# Mutating a nanobody against ribosomal protein bS18

The target is the bacterial small ribosomal subunit protein bS18.

Target sequence: MARRRGKRRKVCYFTVNKIEKIDYKDVDLLKKFISERGKILPRRVTGTSAKYQRQLTKAIKRSRHVALLPYVKEQ

Starting nanobody: EVQLLESGGGLVQPGGSLRLSCAASGFISKYDQLSWVRQAPGKGPEWVSGITLRNGNTYYADSVKGRFTISRDNSKNTLYLQMNSLRAEDTAVYYCARNTGPFLFSLDYLDYRGQGTLVTVSS

Here is the predicted structure of the unmutated complex.
């Protein structure tokens, strides 16, 4: 049934947007990679490269530490 | 408030061309993308094309690659879709949408504000 040529390809957001450094203060960027419940979206979901996923995780954790982003919500 | 206003649709013969416009106003983050989405009568929405606002990278659905070109005029905050070699299956209402998520080729996180512009490809 699904005759679409291939699934929609996942590509690394940071590579396409040419973002070389992920700034923990850049809340508008970081929020894109956090679910509605506040969990960091994994690489398999977003297509983020391992290099950028490590930077992203560090930036999000640092941003939470300084209260720019919320922690994971229960439920 | 973000507003997206589509124009440029019409009736065209197969093989013809049209250029759609989307006038954007209001605050749009440099980390967002703008996209064209279409919905044929009786069908679900289909993502067509997108452009990143940070660096102007363009990407296309396989169904339109090589025939459609997305572009943006930064000075006028206007998004364009140049549609060439139009086919009957391109008949749809075309929407300009803001993509606020991390997924570059997805219908998720799309924010539709306009009423769309109808493109009819028929003999």
């Amino acid at each position: 049934m699904a005759r679409r040529r291939g699934k929609r390809r996942k590509v690394c957001y940071f590579t396409v947007n040419k973002i070389e450094k992920i700034d923990y203060k850049d809340v508008d960027l970081l929020k894109k990679f956090i679910s509605e419940r506040g969990k960091i979206l994994p690489r398999r979901v977003t297509g983020t490269s391992a290099k950028y996923q490590r930077q992203l995780t560090k930036a999000i954790k640092r941003s939470r530490h300084v209260a720019l982003l919320p922690y994971v919500k229960e439920q | 408030e973000v507003q997206l206003l589509e124009s440029g649709g019409g009736l065209v013969q197969p093989g013809g061309s049209l250029r759609l416009s989307c006038a954007a106003s209001g605050f749009i983050s440099k980390y967002d993308q703008l996209s064209w989405v279409r919905q044929a009568p009786g069908k679900g929405p289909e993502w067509v094309s997108g452009i990143t606002l940070r660096n102007g990278n363009t990407y296309y659905a396989d169904s339109v690659k090589g025939r459609f070109t997305i572009s943006r005029d930064n000075s006028k905050n206007t998004l364009y879709l140049q549609m060439n070699s139009l086919r009957a299956e391109d008949t749809a209402v075309y929407y300009c949408a803001r993509n606020t998520g991390p997924f570059l080729f997805s219908l998720d996180y799309l924010d539709y504000r306009g009423q769309g512009t109808l493109v009819t490809v028929s003999s």

Every structure and outcome here is computed, not measured.

## 1. What if the nanobody has proline in place of Thr52, glycine in place of Ser106 and tyrosine in place of Asp108?

The mutant is predicted to be neutral, so the starting nanobody remains the working design. Pro52 only grazes target Asn17, where threonine packed, and neither Gly106 nor Tyr108 keeps a steady contact. Binder Asn55 and Asn57 also lose contacts, perhaps offset by new packing between binder Tyr31 and target Lys32.

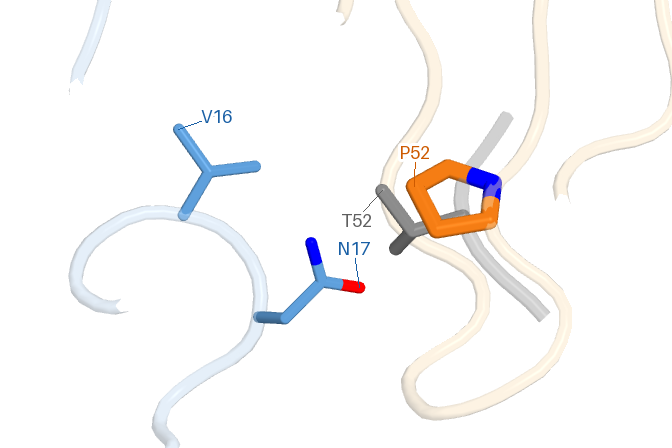
Proline (orange) in place of Thr52 (gray), with target Val16 and Asn17 (blue). In every panel, a dashed line is a polar contact in that particular model; the text follows the consensus of the predictions, so the two can differ.

## 2. What about leucine in place of Phe103 and tryptophan in place of Leu104?

The pair is tolerated in silico, without gain, and is not kept. Leu103 still meets target Thr46 but trades Val45 for Lys10, while Trp104 covers target Val11 and Val16 as leucine did. Both positions seem to accept other hydrophobic shapes.

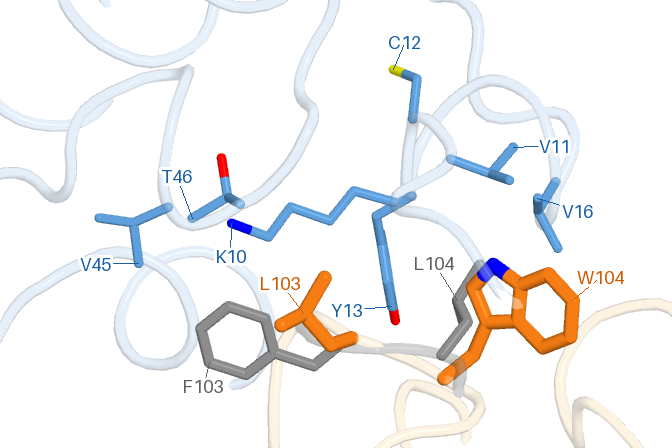
Leucine in place of Phe103 and tryptophan in place of Leu104, with target Lys10, Val11, Val16, Val45 and Thr46.

## 3. How do tyrosine in place of Asn55 and methionine in place of Pro102 fare?

They are computed to be strongly unfavorable. Asn55 hydrogen-bonded to the backbone of target Val16, and Pro102 nestled against target Lys32, Phe33 and Thr46. The mutant cannot be placed reliably. Losing proline's rigidity may unsettle the CDR3 loop, but either mutation could be responsible.

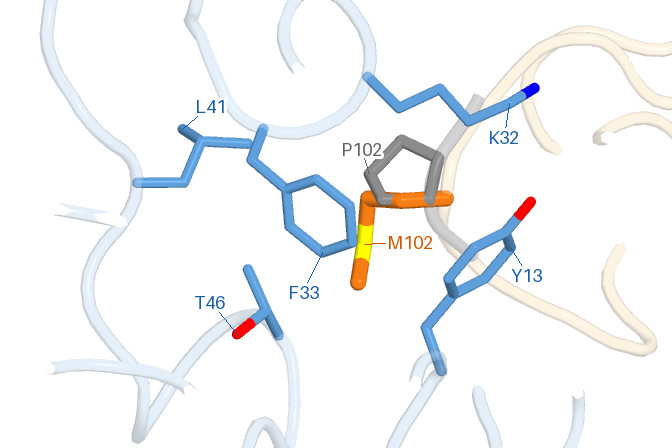
Methionine in place of Pro102, with target Lys32, Phe33 and Thr46.

## 4. What comes of leucine in place of Arg54 and methionine in place of Phe105?

This mutant outperforms the working design in silico and replaces it. Leu54 gives up arginine's hydrogen bond to the backbone of target Asn17 but stays against target Ile19, a natural partner for a nonpolar side chain. Met105 merely brushes target Arg9 and Val11, where phenylalanine packed. These thinner contacts do not explain the gain.

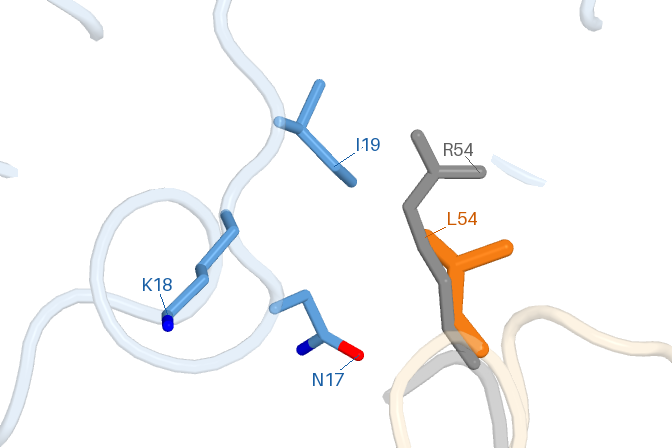
Leucine in place of Arg54, with target Asn17, Lys18 and Ile19.

## 5. What about glutamine in place of Tyr31, valine in place of Tyr59 and glutamate in place of Thr100?

The combination is predicted to be very damaging, leaving no trustworthy pose. Tyr31 lay across target Ile19, Asp26, Asp28 and Leu29, Tyr59 skimmed target Val16, and the Thr100 backbone hydrogen-bonded to target Lys32. Losing the ring at position 31 is a plausible cause, though it is not tested alone.

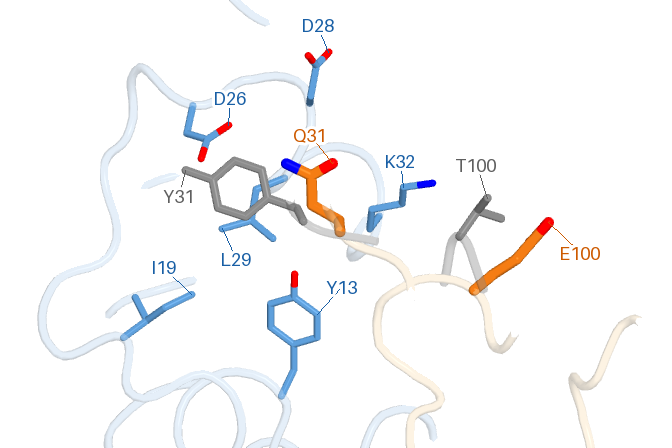
Glutamine in place of Tyr31 and glutamate in place of Thr100, with target Asp26, Leu29 and Lys32.

## 6. What does aspartate in place of Gly101 do?

It underperforms badly in silico, and no convincing complex emerges. Gly101 lightly touched target Tyr13 and Lys32. Although a nearby lysine might welcome an acid, the loop may need glycine's small size or backbone freedom.

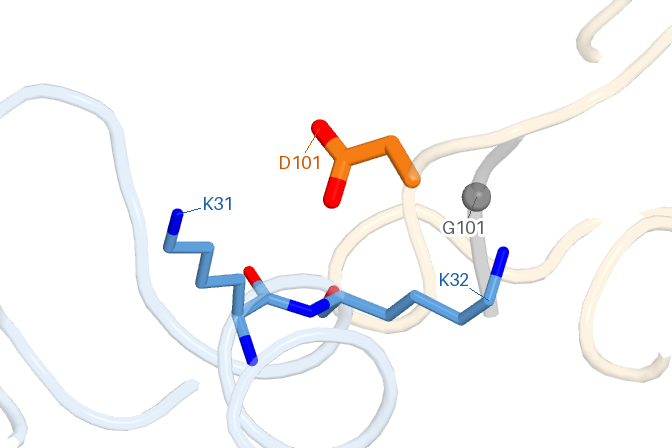
Aspartate in place of Gly101, laid onto the earlier pose, with target Lys31 and Lys32.

## 7. How about phenylalanine in place of Tyr31 and tryptophan in place of Phe103?

The prediction hardly moves, and neither is kept. Phe31 loses the hydrogen bond to target Asp26 and the contact with Ile19, yet still rests on target Asp26, Asp28 and Leu29. Trp103 adds a hydrogen bond to the backbone of target Val45. Either the tyrosine hydroxyl matters little or the changes cancel.

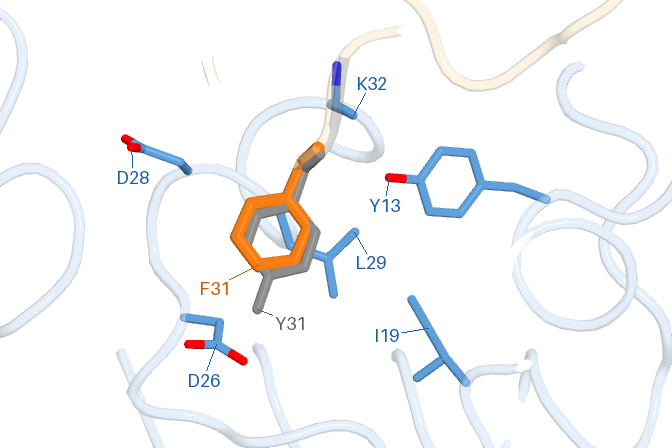
Phenylalanine in place of Tyr31, with target Ile19, Asp26, Asp28 and Leu29.

## 8. What happens with glutamine in place of Gly101?

The mutation is computed to be unfavorable. Gln101 only grazes target Lys32, binder Pro102 exchanges target Thr46 for Tyr13, and binder Tyr31 loses target Ile19. The added side chain appears to displace its neighbors while contributing little.

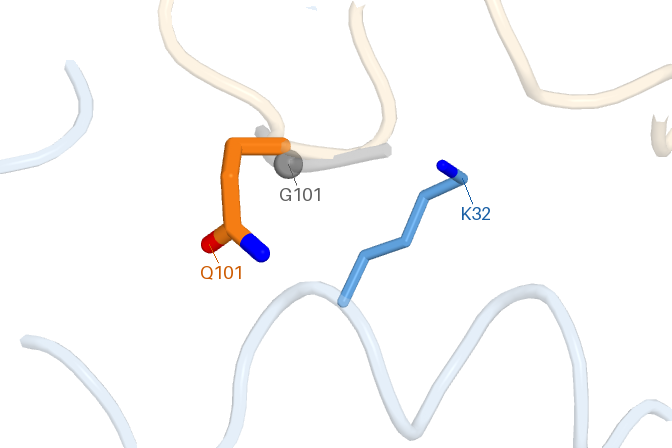
Glutamine in place of Gly101, with target Lys32.

## 9. And proline in place of Leu54?

This mutant underperforms in silico. Leucine's packing against target Ile19 disappears, leaving just a faint contact with target Asn17. Proline probably lacks the reach of leucine or arginine, and may also constrain the CDR2 loop.

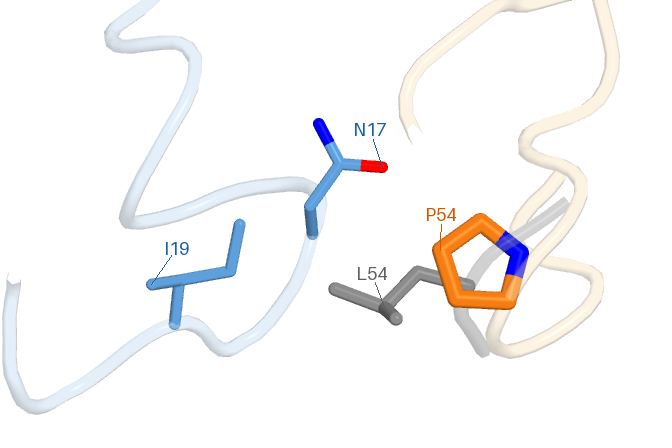
Proline in place of Leu54, with target Asn17 and Ile19.

## 10. What follows from isoleucine in place of Thr52 and threonine in place of Asn55?

Together they are predicted to be damaging. Ile52 sits more loosely against target Asn17 than threonine did. Thr55 stays against that residue but loses asparagine's hydrogen bonds to the target backbone at Val16 and Asn17, perhaps with too little nonpolar surface to compensate.

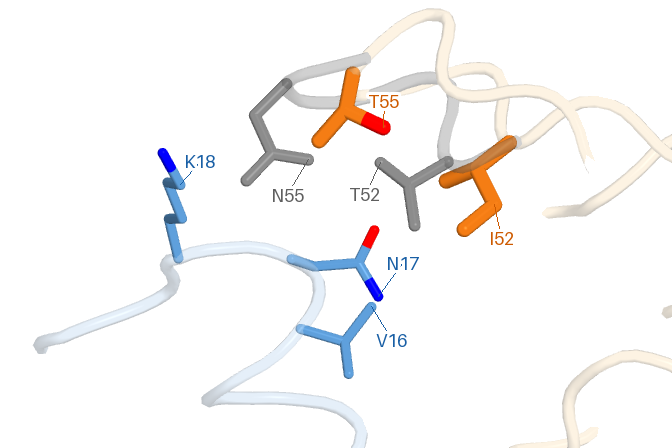
Isoleucine in place of Thr52 and threonine in place of Asn55, with target Val16 and Asn17.

## 11. What about phenylalanine in place of Tyr31, leucine in place of Thr52 and isoleucine in place of Asn55?

The trio is computed to be favorable and enters the working design. Phe31 preserves tyrosine's packing and backbone hydrogen bonds, without the hydroxyl bond to target Asp26. Leu52 only brushes target Val16 and Asn17, and Ile55 leans on the latter without asparagine's hydrogen bonds.

Binder Ser29 gains packing against target Asp28, as does binder Leu54 against target Asn17. A more hydrophobic fit may outweigh the lost polar bonds, but no single mutation can take the credit.

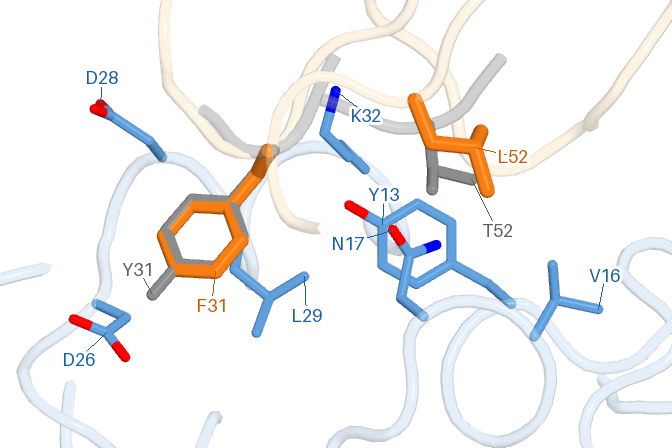
Phenylalanine in place of Tyr31 and leucine in place of Thr52, with target Val16, Asn17, Asp26 and Leu29.

## 12. How do histidine in place of Ser29, serine in place of Leu54 and glutamine in place of Pro102 fare?

They are predicted to be severely damaging, and the pose becomes uncertain. On the target, Ser29 met Asp28, Leu54 met Asn17 and Ile19, and Pro102 met Lys32, Phe33 and Thr46. Polar replacements for leucine and proline plausibly spoil that packing, though the effects cannot be separated.

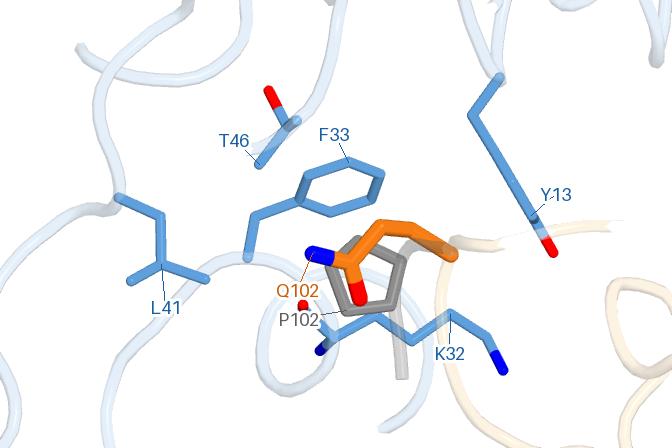
Glutamine in place of Pro102, with target Lys32, Phe33 and Thr46.

## 13. What does histidine in place of Leu52 do?

It falls far below the working design in silico, with no dependable placement. Leucine's light contacts with target Val16 and Asn17 do not explain so large a loss. A rigid, polar ring may simply fit poorly here.

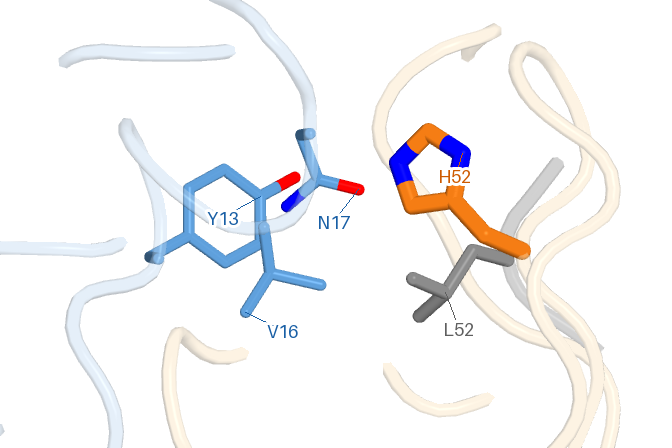
Histidine in place of Leu52, with target Tyr13, Val16 and Asn17.

## 14. What happens with valine in place of Phe103?

Valine is predicted to be advantageous and joins the working design. Phenylalanine rested against target Val45, whereas valine only skims target Lys10, Val45 and Thr46. The contacts offer no clear reason, though a smaller residue might let the loop settle more easily.

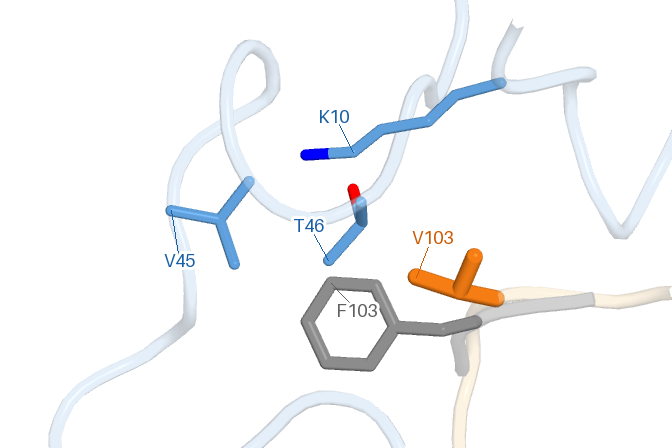
Valine in place of Phe103, with target Lys10, Val45 and Thr46.

## 15. How does glutamine in place of Gly101 behave in this background?

It is computed to be strongly unfavorable. Gln101 now reaches target Leu41, but binder Ser29 loses both its hydrogen bond and its packing with target Asp28. As before, a side chain here seems to disturb contacts elsewhere.

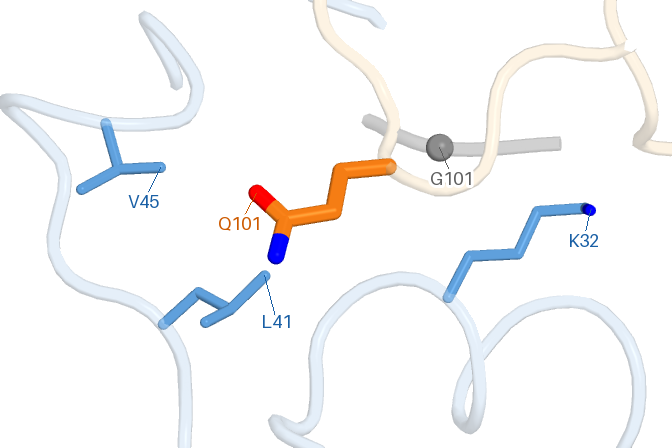
Glutamine in place of Gly101, with target Lys32, Leu41 and Val45.

## 16. What about arginine in place of Phe31 and glutamate in place of Thr100?

The mutant underperforms by a wide margin in silico. Both positions retain their backbone hydrogen bonds, and Arg31 even forms a salt bridge with target Asp26, although binder Ser29 stops packing against target Asp28. The contacts hardly account for the drop; the cost of partly burying new charges might.

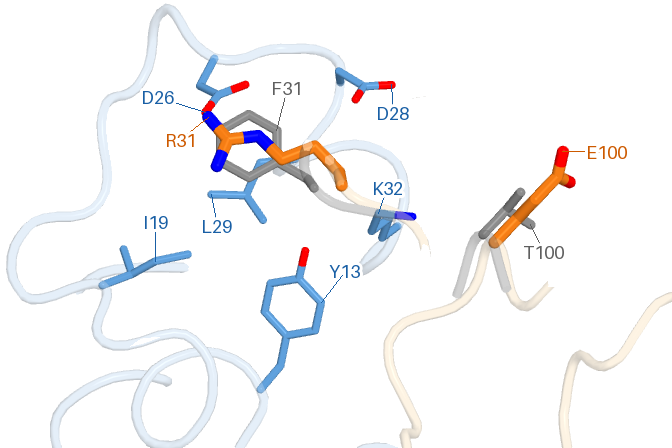
Arginine in place of Phe31 and glutamate in place of Thr100, with target Asp26, Asp28 and Lys32.

## What bS18 wants from a binder

Mutant 14 is the best design, carrying Phe31, Leu52, Leu54, Ile55, Val103 and Met105. It far outperforms the start in silico, although its modelled interface is only moderately confident.

Final sequence: EVQLLESGGGLVQPGGSLRLSCAASGFISKFDQLSWVRQAPGKGPEWVSGILLLIGNTYYADSVKGRFTISRDNSKNTLYLQMNSLRAEDTAVYYCARNTGPVLMSLDYLDYRGQGTLVTVSS

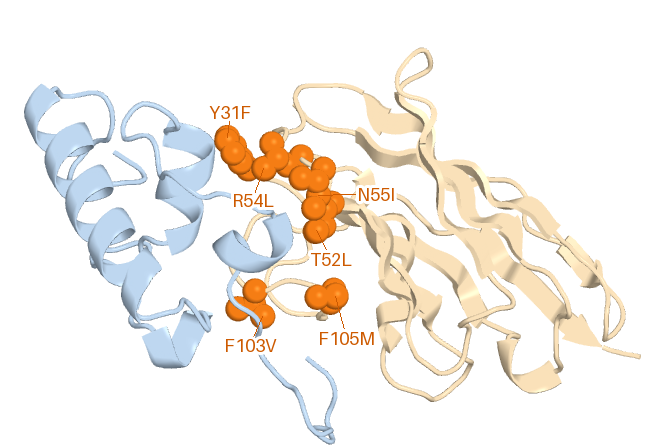
The final complex, with the target pale blue, the binder pale orange and mutated side chains as orange spheres.

In CDR1, the predictions favor an aromatic ring at position 31, lying on target Asp26, Asp28 and Leu29 while its backbone hydrogen-bonds to target Tyr13 and Lys32. Beside it, binder Ser29 hydrogen-bonds to target Asp28, and binder Asp32, never mutated, forms a salt bridge with target Lys32.

In CDR2, they favor the aliphatic set of Leu52, Leu54 and Ile55 over target Val16, Asn17 and Ile19. In CDR3, they favor Gly101, then Pro102 against target Lys32, Phe33 and Thr46, a compact valine at 103, and a hydrophobic residue at 104 against target Val16.

The predictions argue against aspartate or glutamine at binder position 101, histidine at 52 and proline at 54. Replacing Pro102, removing the ring at 31 and putting glutamate at 100 also look risky, though those warnings come only from combined mutations.